Interviewer: The target is a virulence factor domain-containing protein from Alcaligenaceae: MMYTITLQDPPSDTPERARSDAEHRFQRTLERALGGPENVIAAYRAWQTAEETSEAEMSDEDMAMAKKWFAAASRARNDGLRDLGETEAWFEVRLAK

The starting nanobody, numbered sequentially along its chain, is: EVQLVESGGGLVQPGGSLRLSCAASRFEIGLSRLYWVRQAPGKGLEWVSEIRASSGTTKYPDSVKGRFTISRDNAKNTLYLQMNSLRPEDTAVYYCAARAWDVDSDSDYPGLYRGQGTLVTVSS

Designer: All structures and binding effects here are computed, and only experiments could confirm them.

Interviewer: What does P110N do in the nanobody's CDR3?

Designer: It is predicted to weaken binding greatly. The proline rests against target E55, and the candidate has no reliable pose. Losing the ring's rigidity may unsettle the loop.

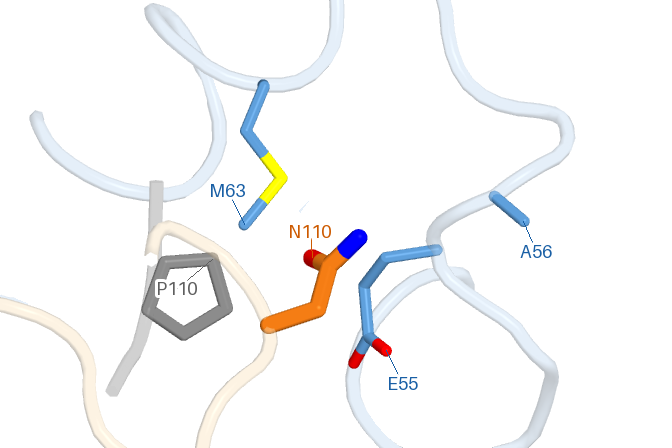
P110N near target E55, A56 and M63, with the old side chain gray, the new one orange and target residues blue. Only one of the repeated predictions is pictured each time, with dashes for its possible hydrogen bonds; the text goes by what most predictions agree on, which may be fewer bonds.

Interviewer: And L31I+R33L+A53Y+R99Y?

Designer: That candidate underperforms badly in silico, with no trustworthy pose. Binder L31 and A53 originally lie against target W47, while the arginines engage target E51 and E55. Crowding or lost polar bonds could be responsible.

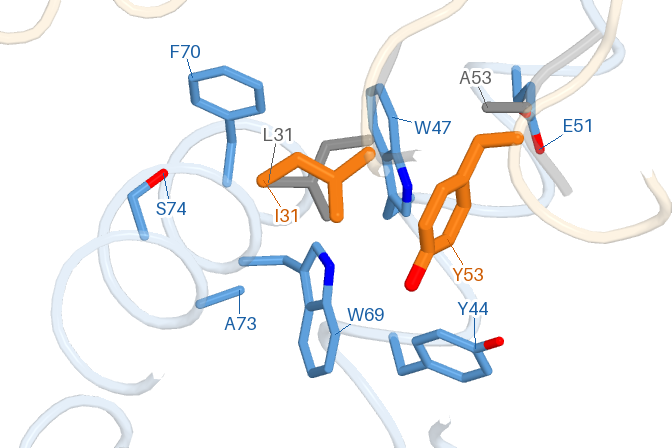
L31I and A53Y near target W47, E51 and F70.

Interviewer: How about G30E+R33L+R52H+R99Y?

Designer: It is expected to reduce affinity. Binder E30 gains a salt bridge to target R77, but the arginines' bonds to the target's acidic stretch, including E51, E52 and E55, disappear. That loss probably outweighs the gain.

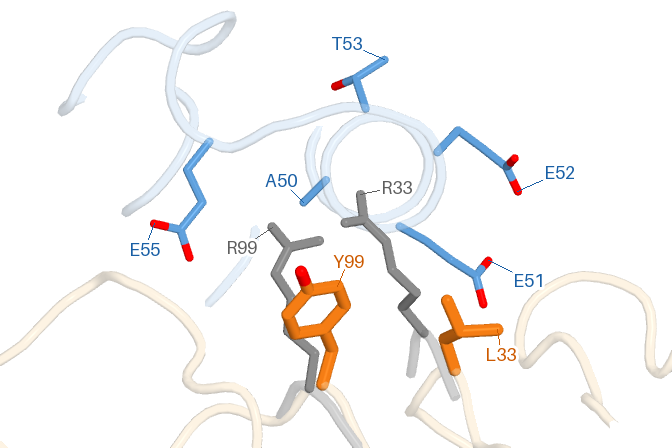
R33L and R99Y near target E51, E52 and E55.

Interviewer: What happens with W101R?

Designer: Predicted binding weakens sharply, and no dependable pose emerges. This CDR3 tryptophan nestles among target W47, A50, M63, A66, K67 and F70, a mostly nonpolar pocket that probably suits a charged side chain poorly.

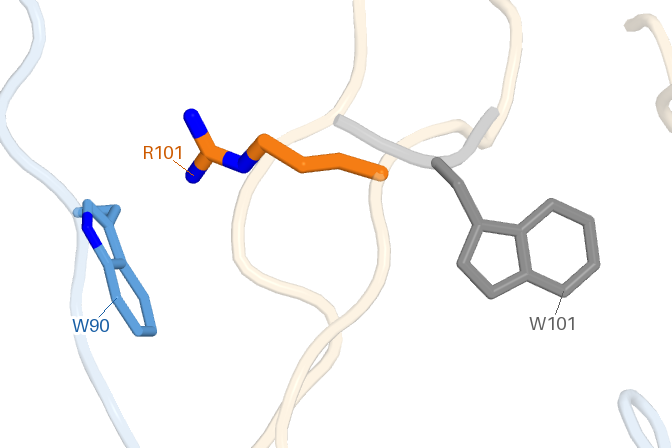
W101R near target W90, with the old binder laid onto the new pose.

Interviewer: And E28N+L31Y+S54L+Y109S?

Designer: Expected affinity is about unchanged, so the starting design remains the baseline. Binder Y31 reaches target S74 and R77, and binder L54 reaches target W90. These gains may offset the lost salt bridge to target R77 and hydrogen bonds to target W47, E52 and D60.

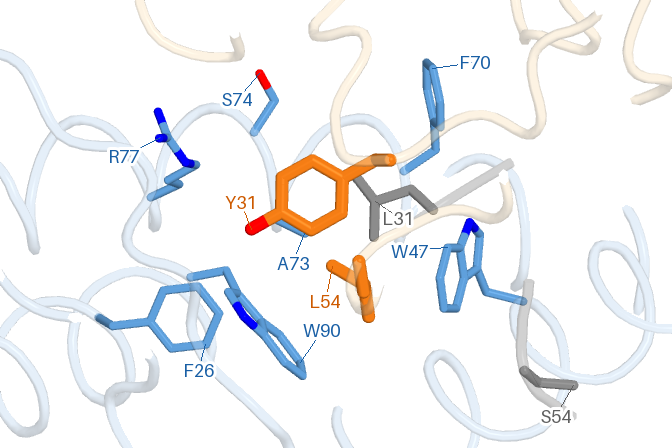
L31Y and S54L near target W47, F70, R77 and W90.

Interviewer: What about D102P?

Designer: It underperforms severely in silico and cannot be placed reliably. The aspartate only grazes target K67, so contacts explain little. Proline may distort CDR3 beside binder W101.

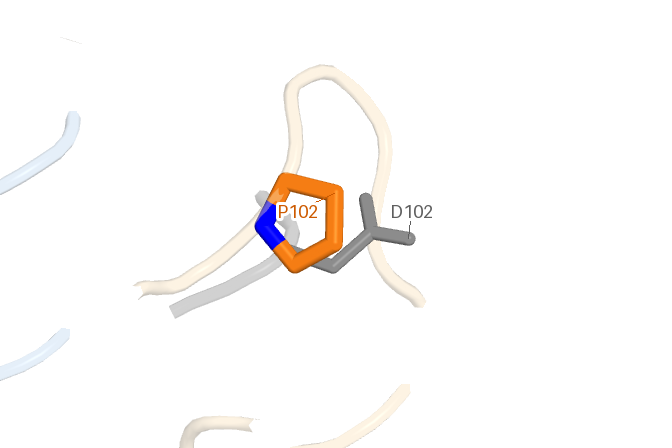
D102P, with no target residue close enough to draw.

Interviewer: How does E28F fare?

Designer: It is predicted to strengthen binding and becomes the baseline. This CDR1 position gives up its salt bridge to target R77 but still lies against that residue, and now also meets target W90. Packing a ring against arginine and tryptophan may be worth more than the charge pair.

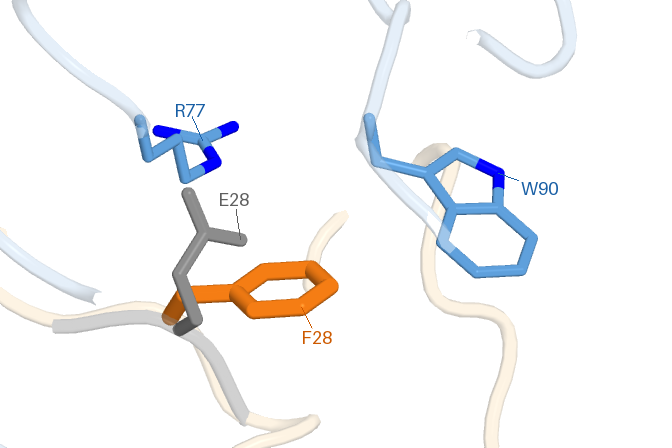
E28F near target R77 and W90.

Interviewer: What does A53K+R99I+W101I+V103G do to that baseline?

Designer: Expected affinity falls steeply, with no credible pose. The replacements remove the pocket-filling tryptophan, salt bridges to target E51 and E55, and the valine against target F70 and A71. No single loss can be blamed.

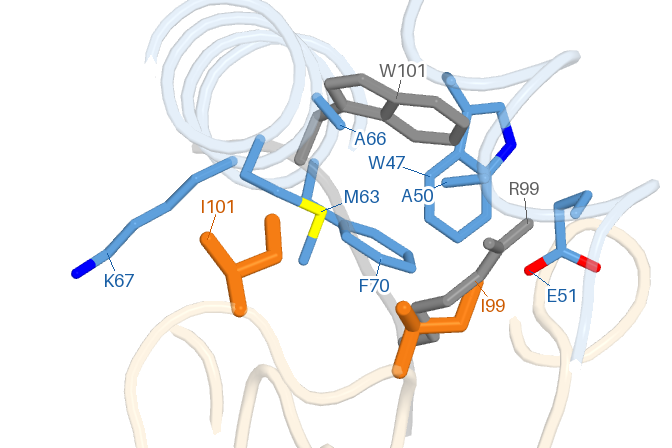
W101I and R99I near target W47, E51 and F70, with the old binder laid onto the new pose.

Interviewer: And F28D?

Designer: That underperforms in silico. Aspartate restores a salt bridge to target R77 but loses target W90, supporting the idea that ring packing matters more here.

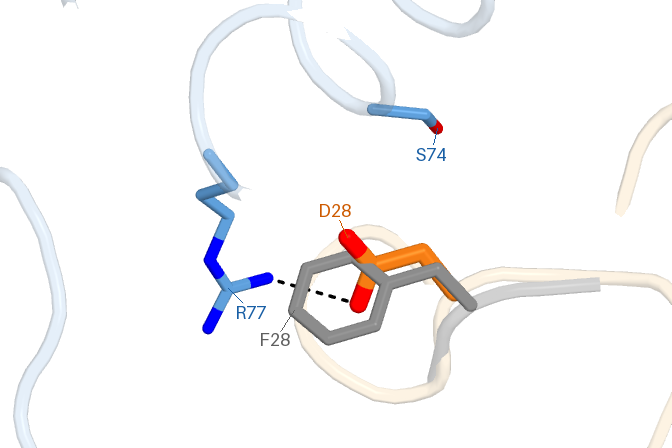
F28D near target S74 and R77, with the old binder laid onto the new pose.

Interviewer: What about F28Y+S32L+D102P+S107D?

Designer: It is predicted to weaken binding greatly. Binder Y28 and D107 preserve their predecessors' contacts, and binder L32 leans on target F70, although binder L31 loses its backbone bond to target W47. The contacts hardly explain so large a drop. D102P is a suspect, given its earlier result alone.

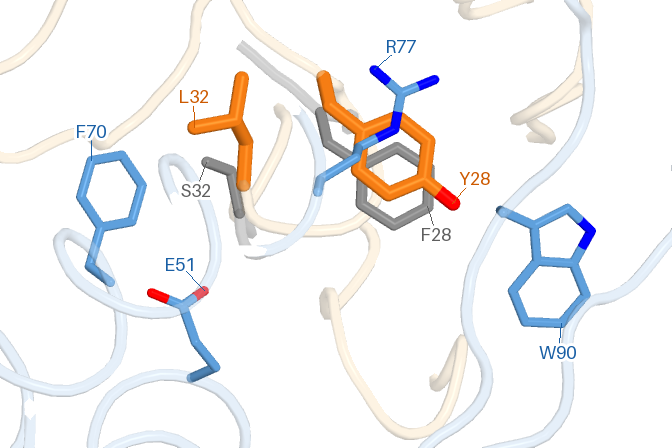
F28Y and S32L near target E51, F70, R77 and W90.

Interviewer: How does A100I do?

Designer: It performs about equally in silico and is not kept. Either side chain touches target F70, so extra bulk at this CDR3 position seems to add nothing.

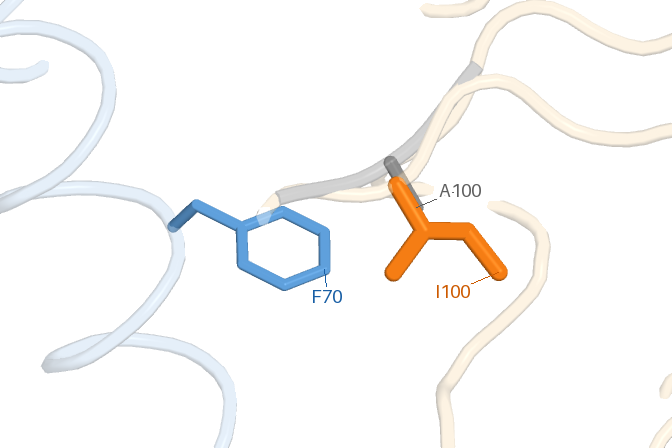
A100I near target F70.

Interviewer: And S32R?

Designer: It is expected to reduce affinity sharply, leaving no reliable pose. This CDR1 serine only brushes target E51 and F70. Arginine could complement the glutamate's charge, but perhaps lacks room.

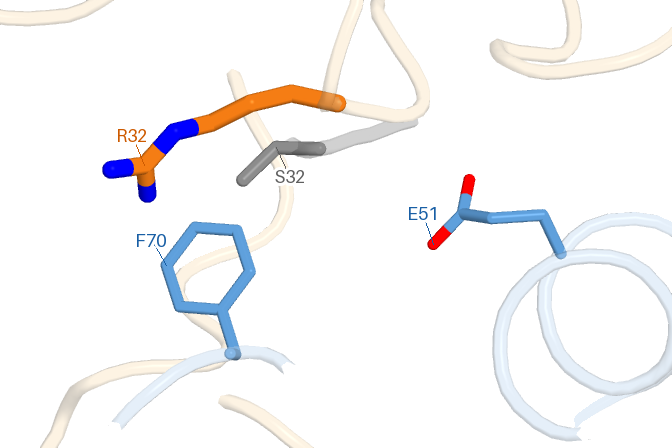
S32R near target E51 and F70.

Interviewer: What comes of S105Y?

Designer: Predicted binding weakens. The backbone bond from this CDR3 position to target K67 survives, but the ring adds no contact. Binder R52 and R99 lose salt bridges to target E52 and E55, respectively, suggesting a shifted fit.

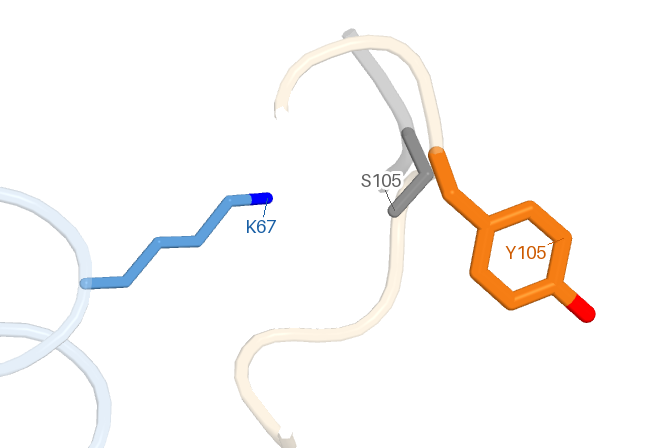
S105Y near target K67.

Interviewer: How about S54L+R99M+W101F+D108I?

Designer: The candidate underperforms in silico. Binder L54 and I108 touch more of the target, but binder M99 loses the salt bridges to target E51 and E55, and the smaller ring of binder F101 no longer reaches target W47. The added packing apparently cannot compensate.

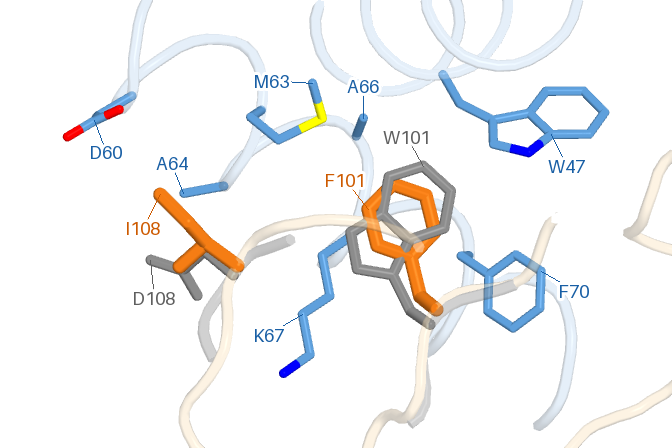
W101F and D108I near target W47, D60, A64 and F70.

Interviewer: And L31I alone?

Designer: It is expected to reduce affinity. This CDR1 residue keeps its backbone bond to target W47 and its contact with target F70, but trades packing on target A73 and S74 for W47 and W69. Branching close to the backbone may fit this site less well.

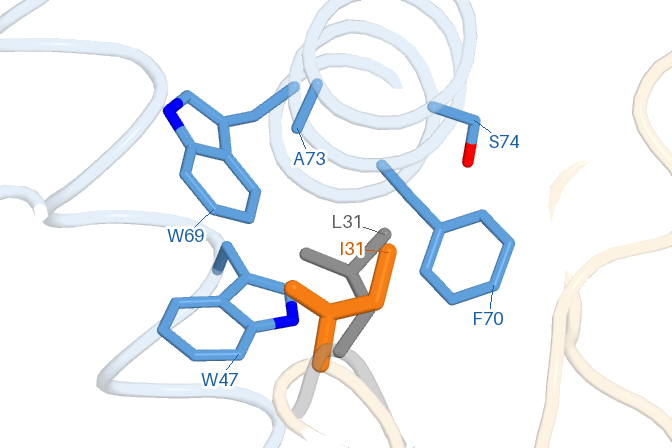
L31I near target W47, W69, F70, A73 and S74.

Interviewer: What does F28W+S54R+S55H+D108R do?

Designer: It is predicted to weaken binding. Binder R108 gains a salt bridge to target D60, but binder W28 misses target W90. In CDR2, H55 loses the serine's hydrogen bonds to target E52, and R52 loses its salt bridge there. Those losses plausibly dominate.

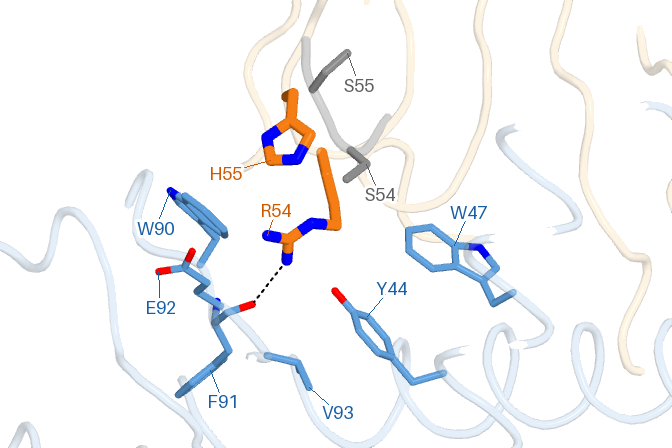
S54R and S55H near target Y44, W47 and W90, with the old binder laid onto the new pose.

Interviewer: And D108F?

Designer: It underperforms heavily in silico, without a dependable pose. The aspartate sits against target A64. Since candidates with isoleucine or arginine here still dock, the rigid ring may be the difficulty, more than the lost negative charge.

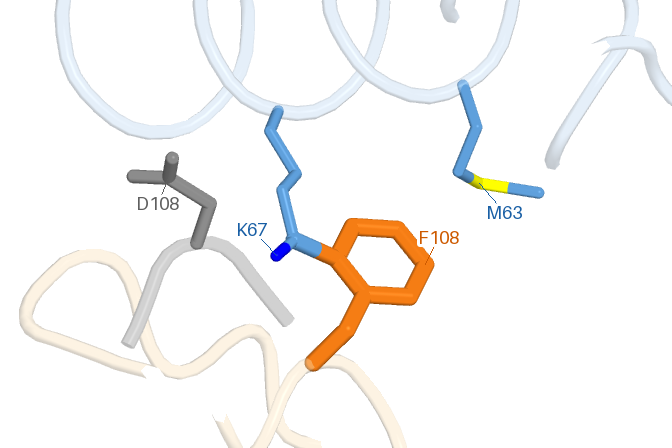
D108F near target M63 and K67, with the old binder laid onto the new pose.

Interviewer: How does L31F+G56N+V103I+D108N fare?

Designer: It is expected to enhance affinity and becomes the baseline. Binder F31 lies against target W69, F70 and A73, keeping the backbone bond to target W47. Binder I103 and N108 retain their predecessors' contacts, while binder N56 makes no lasting one. Framework K76 also gains a salt bridge to target E88. Aromatic packing may help, but no replacement can be credited alone.

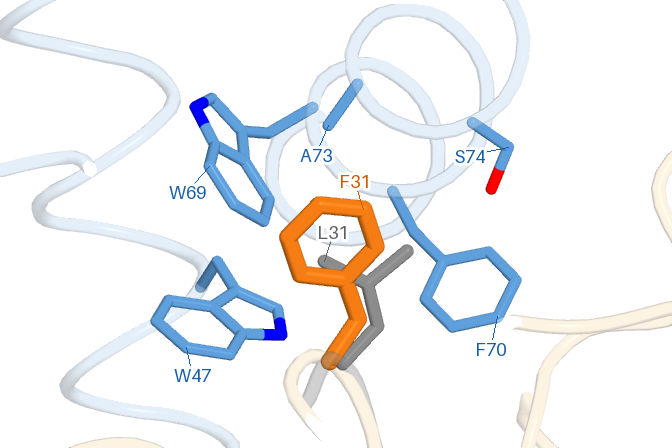
L31F near target W47, W69, F70 and A73.

Interviewer: Which design is best overall?

Designer: The one carrying E28F+L31F+G56N+V103I+D108N, which far outperforms the start in silico and has a confidently predicted interface: EVQLVESGGGLVQPGGSLRLSCAASRFFIGFSRLYWVRQAPGKGLEWVSEIRASSNTTKYPDSVKGRFTISRDNAKNTLYLQMNSLRPEDTAVYYCAARAWDIDSDSNYPGLYRGQGTLVTVSS

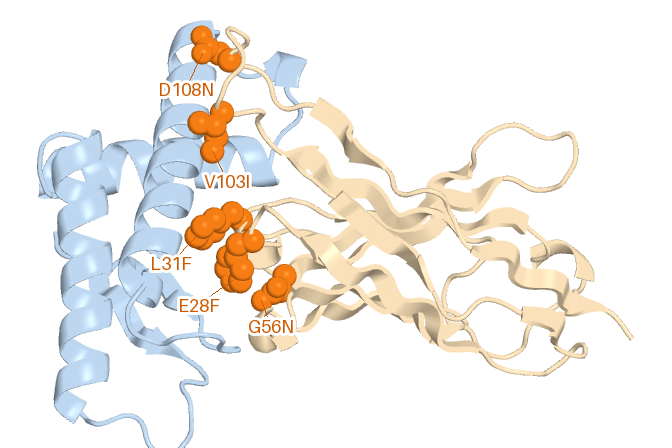
The final complex, with the target pale blue, the binder pale orange and side chains that differ from the start as orange spheres.

Interviewer: What does this target want from a binder?

Designer: The predictions favor nonpolar packing around target W47 and F70, flanked by polar bonds. On the binder, that means tryptophan at 101, phenylalanine at 28 against target R77 and W90, phenylalanine or leucine at 31, and valine or isoleucine at 103.

They also favor binder arginines at 33, 52 and 99 facing the target's acidic stretch from E51 to E55, though these are only ever replaced alongside other residues. In the best model, binder serines 54 and 55 bond to target E52, the CDR3 backbone at 105 and 107 holds target K67, and binder Y109 bonds to target D60.

In the binder, the predictions argue against adding proline at 102 or replacing it with asparagine at 110, and against an acid at 28, isoleucine at 31, arginine at 32 or 101, tyrosine at 105 and phenylalanine at 108.